Student: A glutamine in a loop between two helices of the target meets both chains of this antibody Fv. The target is a CdiI immunity protein domain-containing protein from Gammaproteobacteria.

Target: MKTEQICYLLSAYFHQDWSCEAPDPEGIMKLFAEKEQPETVMLLKKEFEEILNRGEELSEDFIYENDGYYCPSGVGLTVLQWFKKLHETL

Starting design: VH: QVQLVQSGAEVKKPGSSVKVSCKASGYTLTDDFIHWVRQAPGQGLEWIGVIDMEYDDKAYNQKFKGRATITADKSTSTAYMELSSLRSEDTAVYYCARVEDVDYTGNNLMDVWGQGTLVTVSS VL: QIQLTQSPSSLSASVGDRVTITCSASSSIRNLYWYQQKPGKAPKAWIYKGSILHSGVPSRFSGSGSGTDYTLTISSLQPEDFATYYCQQALSIGNTFGGGTKVEIK

Structure prediction before any mutation:
Amino acid sequence: MKTEQICYLLSAYFHQDWSCEAPDPEGIMKLFAEKEQPETVMLLKKEFEEILNRGEELSEDFIYENDGYYCPSGVGLTVLQWFKKLHETL
Amino acid sequence: QVQLVQSGAEVKKPGSSVKVSCKASGYTLTDDFIHWVRQAPGQGLEWIGVIDMEYDDKAYNQKFKGRATITADKSTSTAYMELSSLRSEDTAVYYCARVEDVDYTGNNLMDVWGQGTLVTVSS
Amino acid sequence: QIQLTQSPSSLSASVGDRVTITCSASSSIRNLYWYQQKPGKAPKAWIYKGSILHSGVPSRFSGSGSGTDYTLTISSLQPEDFATYYCQQALSIGNTFGGGTKVEIK
């Protein structure tokens, strides 16, 4: 199971100052889709599909270990529930 | 060595459709992206769209959305581009091209190109 | 859509000349690609990410630039370098090519 594009999304787009670039994660995903090459967007979609299909719970440490600065539990979401919402924007 | 072989030249009337094929040899196109690019006589290059051969995911230049249809047949390692409602300004050489690098860096360099297919639209 | 403007549209030069081609984007881009095309042939991959030479490209070629302004330079033009050069940017909402720069023998 590949997570290379998910990790890139976390480190490059959900960085320490992400909230200065957009008001919410949906706005960040719009920037990703506008700024990245079609192949990168298509690969991210595949990675989300695979991780969501496995259904294995992830801790928020997965986000922090990949330099992401978003806390899904702060809005009542698990990591997988948050990834599902991100996937739905693509 | 990856090689892309396209179907032969076509002469079409306005209002008809054309379907150009692009077949890989040297390996299977299951992990590749195939782009379609055209070039009118004496003009520059114009991007039409891209397909992910494995997942059949697609993106189109908005100019061609509604007229261009890009498809894939994984069993034959063949991509197709169909252009409908042809006009004289659609006269061009149509190329397919592969993106070389599929690693996590997202490199988008069209490194292998087909030989081109001339489509002539005239009454 | 990001517009790419290449300059000049054509130029004439002698073997041994230093040649510089520019590509200007209507807004900032992260990655710019260059292709070489000879008459009657498909384009060839030449330079990616603004500055990295594709395999087999002679070291007399270089690419530079960032943001909106990019250049391709040939330090000492050779007979095989007479071709048309295209810049390209790629975004999921649309790829665009520059109009091309034709390099001709003087």

What surrounds that glutamine?

Tutor: All structures and outcomes here are computed predictions, untested by experiment. The glutamine, Q37, lies between acidic E36 and E39, and the following helix presents hydrophobic M42 and L43, then basic K45 and K46. Binder residues carry HC or LC for heavy or light chain, numbered sequentially along each; unprefixed residues are the target's.

Student: What does HC F33A do in CDR-H1?

Tutor: Predicted affinity falls sharply. The phenylalanine rests against E39, M42 and L43, whereas alanine leaves the antibody without a reliable placement. A methyl group probably covers too little of that patch.

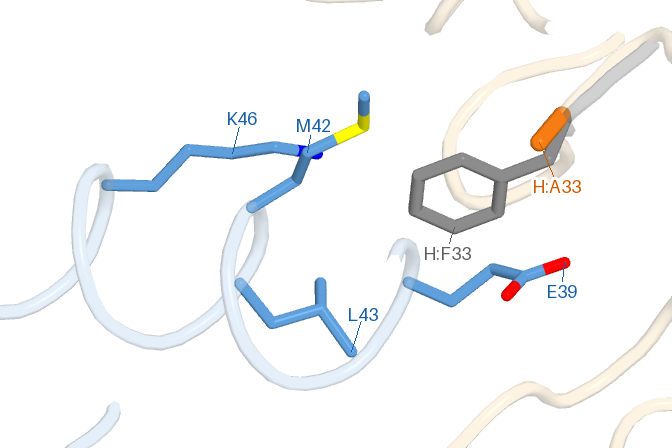
HC F33A is overlaid on the earlier pose near E39, M42, L43 and K46, with the old side chain gray, the new orange and target residues blue. Each close-up shows one of several predicted models, with close polar atoms joined by dashes; some don't hold up in repeat predictions, and the text doesn't count them.

Student: And the longer HC F33R?

Tutor: It is also a far poorer predicted binder, with no dependable pose. Arginine could in principle pair with E39, but its charge may suit M42 and L43 badly.

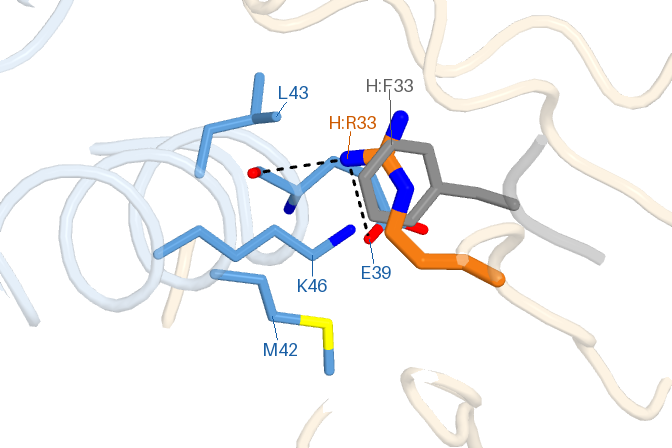
HC F33R is shown with E39, M42, L43 and K46.

Student: How about HC N108H with LC R30E/L91F?

Tutor: Computed binding goes down steeply. Originally HC N108 touches Q37, LC L91 touches K35, and LC R30 hydrogen-bonds to Y8 and Y13 while pairing with E36. The new arrangement is uncertain. Glutamate might repel E36, but no replacement is isolated.

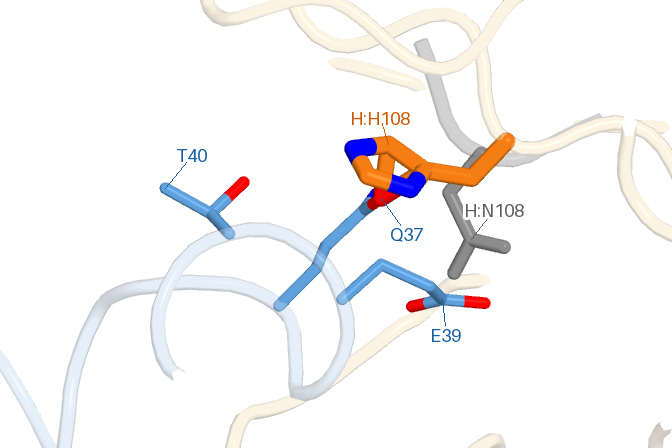
HC N108H appears beside Q37, E39 and T40.

Student: What happens with LC R30K/A90S?

Tutor: Predicted affinity rises, making this the running best. The CDR-L1 lysine only grazes Y8 and E36, giving up arginine's bonds, while the CDR-L3 serine lies against Q37 as alanine does. These contacts don't explain the gain.

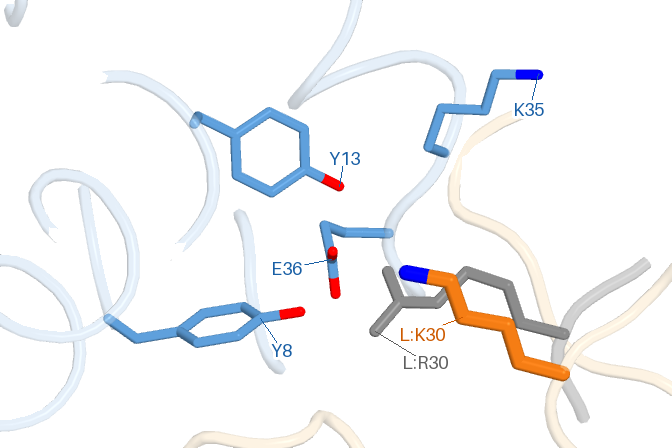
LC R30K is shown among Y8, Y13, K35 and E36.

Student: Suppose we add HC G106P and LC S90T/S92D?

Tutor: Predicted binding is greatly reduced, and the pose becomes unreliable. Beforehand, HC G106 brushes Q37 and T40, LC S90 meets Q37, and LC S92 hydrogen-bonds to E36, backbone to backbone. Proline might distort CDR-H3, or aspartate repel E36.

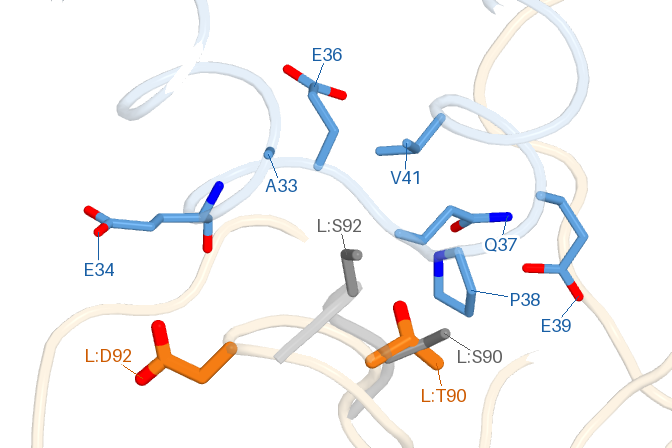
LC S90T/S92D is overlaid on the earlier pose near E36, Q37 and P38.

Student: What about LC L91D/S92Y?

Tutor: Predicted affinity is much lower. These positions meet K35 and E36 in the running best, but the variant has no trustworthy placement. Aspartate near E34 and E36, or tyrosine's bulk, could be responsible.

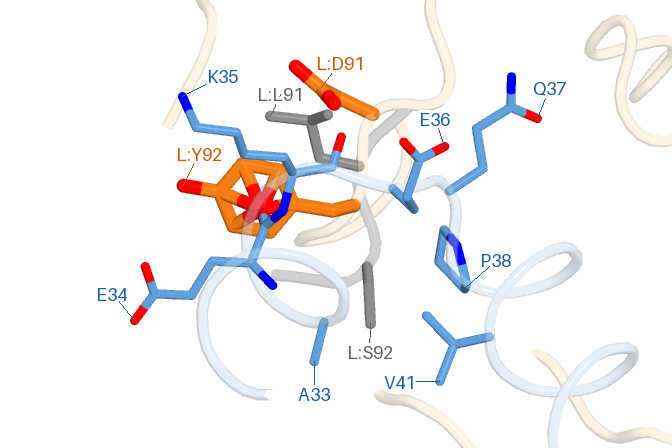
LC L91D/S92Y appears with E34, K35, E36 and P38.

Student: How does HC F33V fare?

Tutor: Computed binding goes far down, with no convincing pose. Valine is hydrophobic, but probably too short to span E39, M42 and L43 as the ring does.

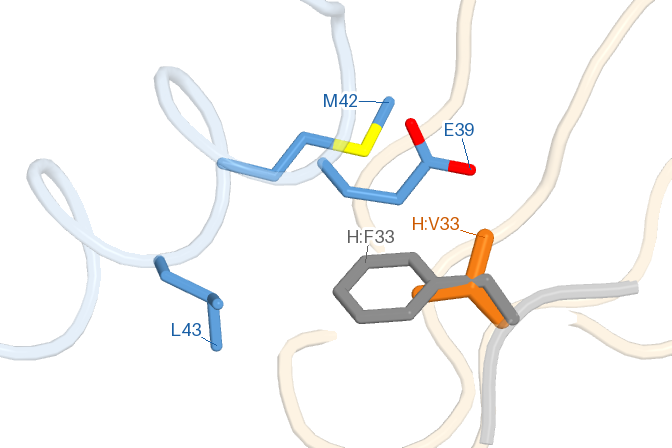
HC F33V is overlaid on the earlier pose beside E39, M42 and L43.

Student: And HC N108F, in CDR-H3?

Tutor: This is a better predicted binder and becomes the running best. Phenylalanine keeps asparagine's backbone hydrogen bond to Q37 and its contact with Q37 and E39, and also reaches T40 and L43. The ring plausibly buries more nonpolar surface, joining HC F33 at L43.

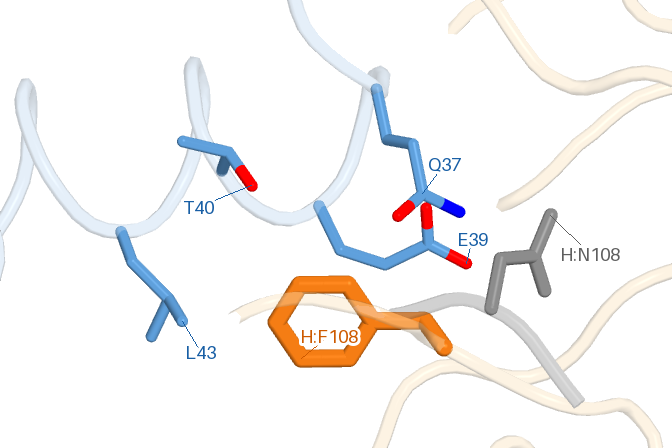
HC N108F is shown with Q37, E39, T40 and L43.

Student: What comes of HC D31Y with LC S90K/S92D?

Tutor: Predicted affinity falls. HC D31Y trades a salt bridge with K46 for contact with L43. LC K90 retains the hydrogen bond serine now makes to Q37 and pairs with E39, while LC D92 keeps the backbone bond to E36. Elsewhere, HC D52 loses K46, HC Y104 loses E4 and HC F108 loses T40. The broken K46 bridges may outweigh the gains.

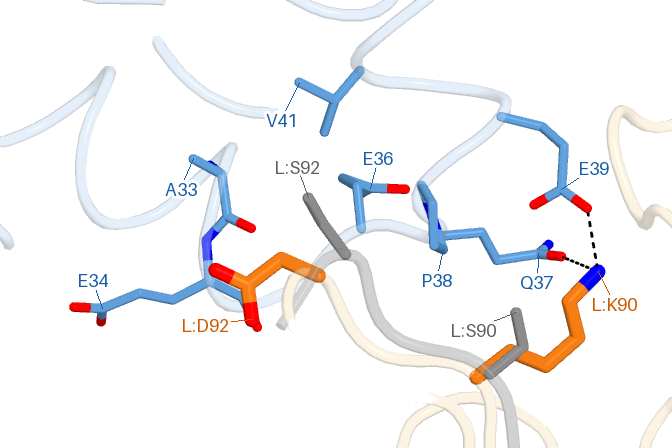
LC S90K/S92D appears near E36, Q37 and E39.

Student: How about HC F33Y/Y55L with LC S92Q?

Tutor: Predicted binding is strongly reduced. HC Y33 keeps E39 and M42 but loses L43, and HC F108 leaves T40. HC L55 still meets K46, and LC Q92 adds contact with A33, P38 and V41. Tyrosine's hydroxyl may fit the hydrophobic patch poorly, though the effects can't be separated.

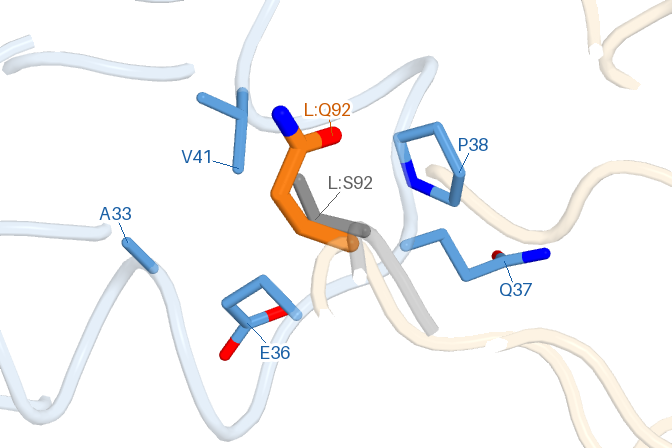
LC S92Q is shown with A33, E36, P38 and V41.

Student: What does HC F33M give?

Tutor: A poorer predicted binder, though the drop is smaller than with alanine, arginine or valine. Methionine still spans E39, M42 and L43, while HC Y104 loses E4. A long, flexible hydrophobic chain seems only a partial substitute for the ring.

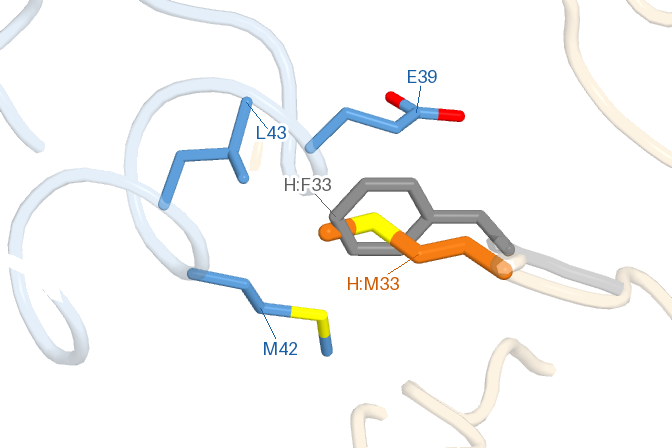
HC F33M appears beside E39, M42 and L43.

Student: And HC Y55D, in CDR-H2?

Tutor: Predicted binding is essentially unchanged, so tyrosine stays. Aspartate also lies against K46 but comes close to E49, and HC Y104 and HC F108 lose E4 and T40 respectively. Attraction to the lysine may offset those costs.

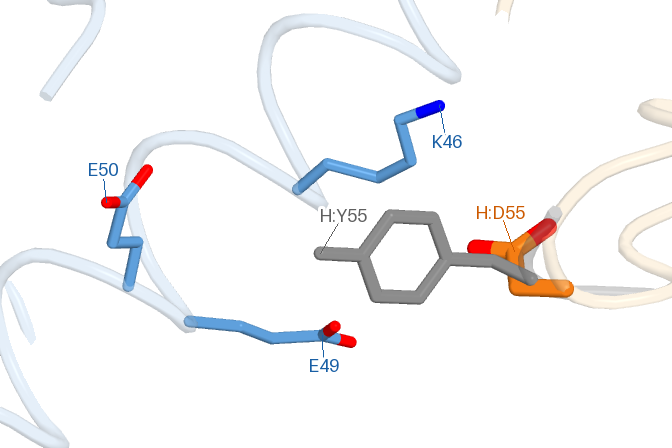
HC Y55D is shown with K46, E49 and E50.

Student: What about HC F33T with LC L91E?

Tutor: Predicted affinity falls a long way, and the complex cannot be placed confidently. The variant removes both the ring over M42 and L43 and the leucine against K35. Judging from valine, similarly shaped threonine could account for this alone.

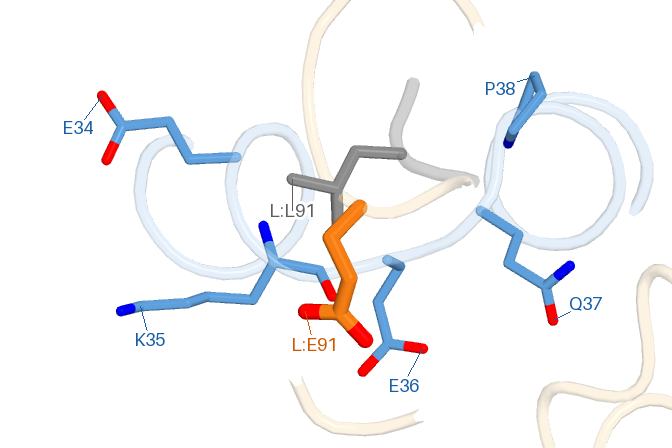
LC L91E is overlaid on the earlier pose near E34, K35 and E36.

Student: How does HC F33Y/Y55N/F108K do?

Tutor: Computed binding goes down heavily, leaving no credible pose. Both phenylalanines touching L43 become more polar residues, and the ring against K46 disappears. Lost hydrophobic cover is a plausible cause.

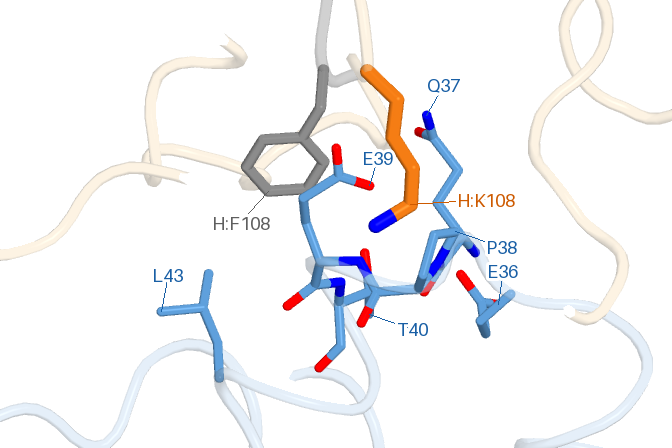
HC F108K is overlaid on the earlier pose near Q37, E39, T40 and L43.

Student: What happens with HC T105P and LC L91S/G94S?

Tutor: Predicted affinity is higher, and this becomes the running best. HC P105 rests on Y8, whereas threonine has no lasting contact. LC S91 keeps K35 and adds a hydrogen bond to E34's backbone; LC position 94 has no steady partner either way. HC Y104 and LC S92 gain hydrogen bonds to the backbones of E4 and A33 respectively, and LC K30 settles against E36, although HC F108 loses T40. The loops may be better seated, but the credit belongs to the combination.

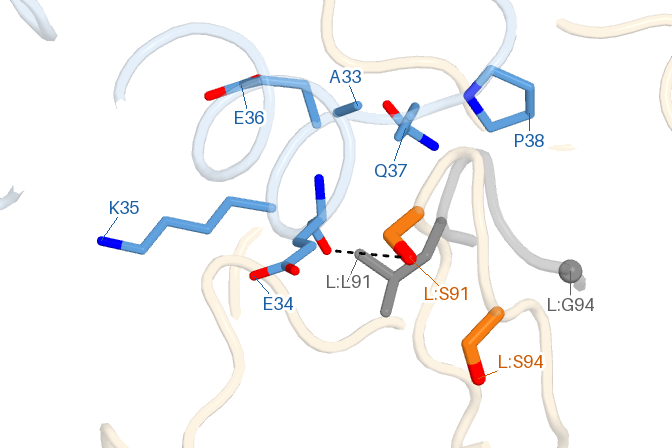
LC L91S/G94S appears with A33, E34, K35 and E36.

Student: And HC H35D with LC Y33K?

Tutor: Predicted binding is reduced. Histidine's hydrogen bond to E39 gives way to two neighboring negative charges, while LC K33 preserves tyrosine's hydrogen bond to Q37. Repulsion probably outweighs the added contacts of HC W47 with P38, HC V50 with E39 and HC F108 with T40.

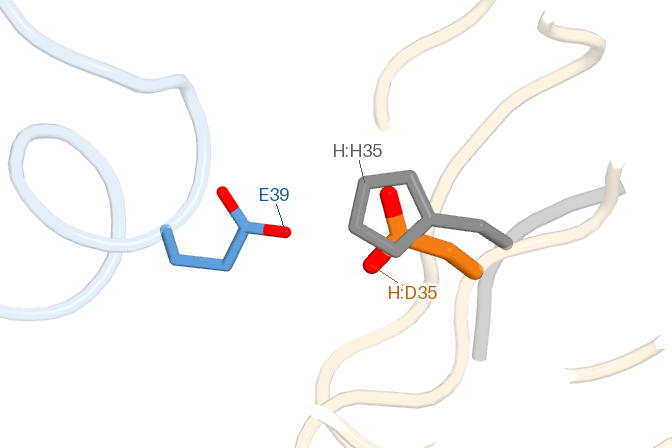
HC H35D is shown beside E39.

Student: Which design is best overall?

Tutor: The one carrying HC T105P/N108F and LC R30K/A90S/L91S/G94S. Its predicted affinity is far higher than the starting design's, and its interface is modelled with confidence.

Final design: VH: QVQLVQSGAEVKKPGSSVKVSCKASGYTLTDDFIHWVRQAPGQGLEWIGVIDMEYDDKAYNQKFKGRATITADKSTSTAYMELSSLRSEDTAVYYCARVEDVDYPGNFLMDVWGQGTLVTVSS VL: QIQLTQSPSSLSASVGDRVTITCSASSSIKNLYWYQQKPGKAPKAWIYKGSILHSGVPSRFSGSGSGTDYTLTISSLQPEDFATYYCQQSSSISNTFGGGTKVEIK

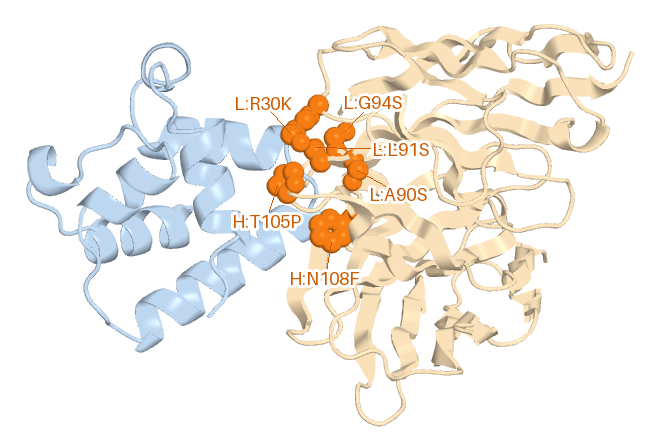
The final complex shows the target in pale blue, the binder in pale orange and side chains changed from the start as orange spheres.

Student: So what does this target want from a binder?

Tutor: The predictions favor phenylalanine at HC positions 33 and 108, together covering Q37, E39, M42 and L43. Single replacements support those choices most directly.

Around them, the favored design is largely polar. HC H35 hydrogen-bonds to E39, and LC Y33 and LC S90 to Q37. Small serines at LC positions 91 and 92 bond to the target's backbone, LC K30 pairs with E36, and HC P105 lies on Y8. Acidic HC D52 and HC E54 meet K46, and HC D57 meets K45, while HC position 55 accepts tyrosine or aspartate.

The predictions argue against small or charged residues at HC position 33. More tentatively, since those replacements come in combinations, they disfavor tyrosine there, removing K46's acidic partners, and placing acids near E34, E36 or E39.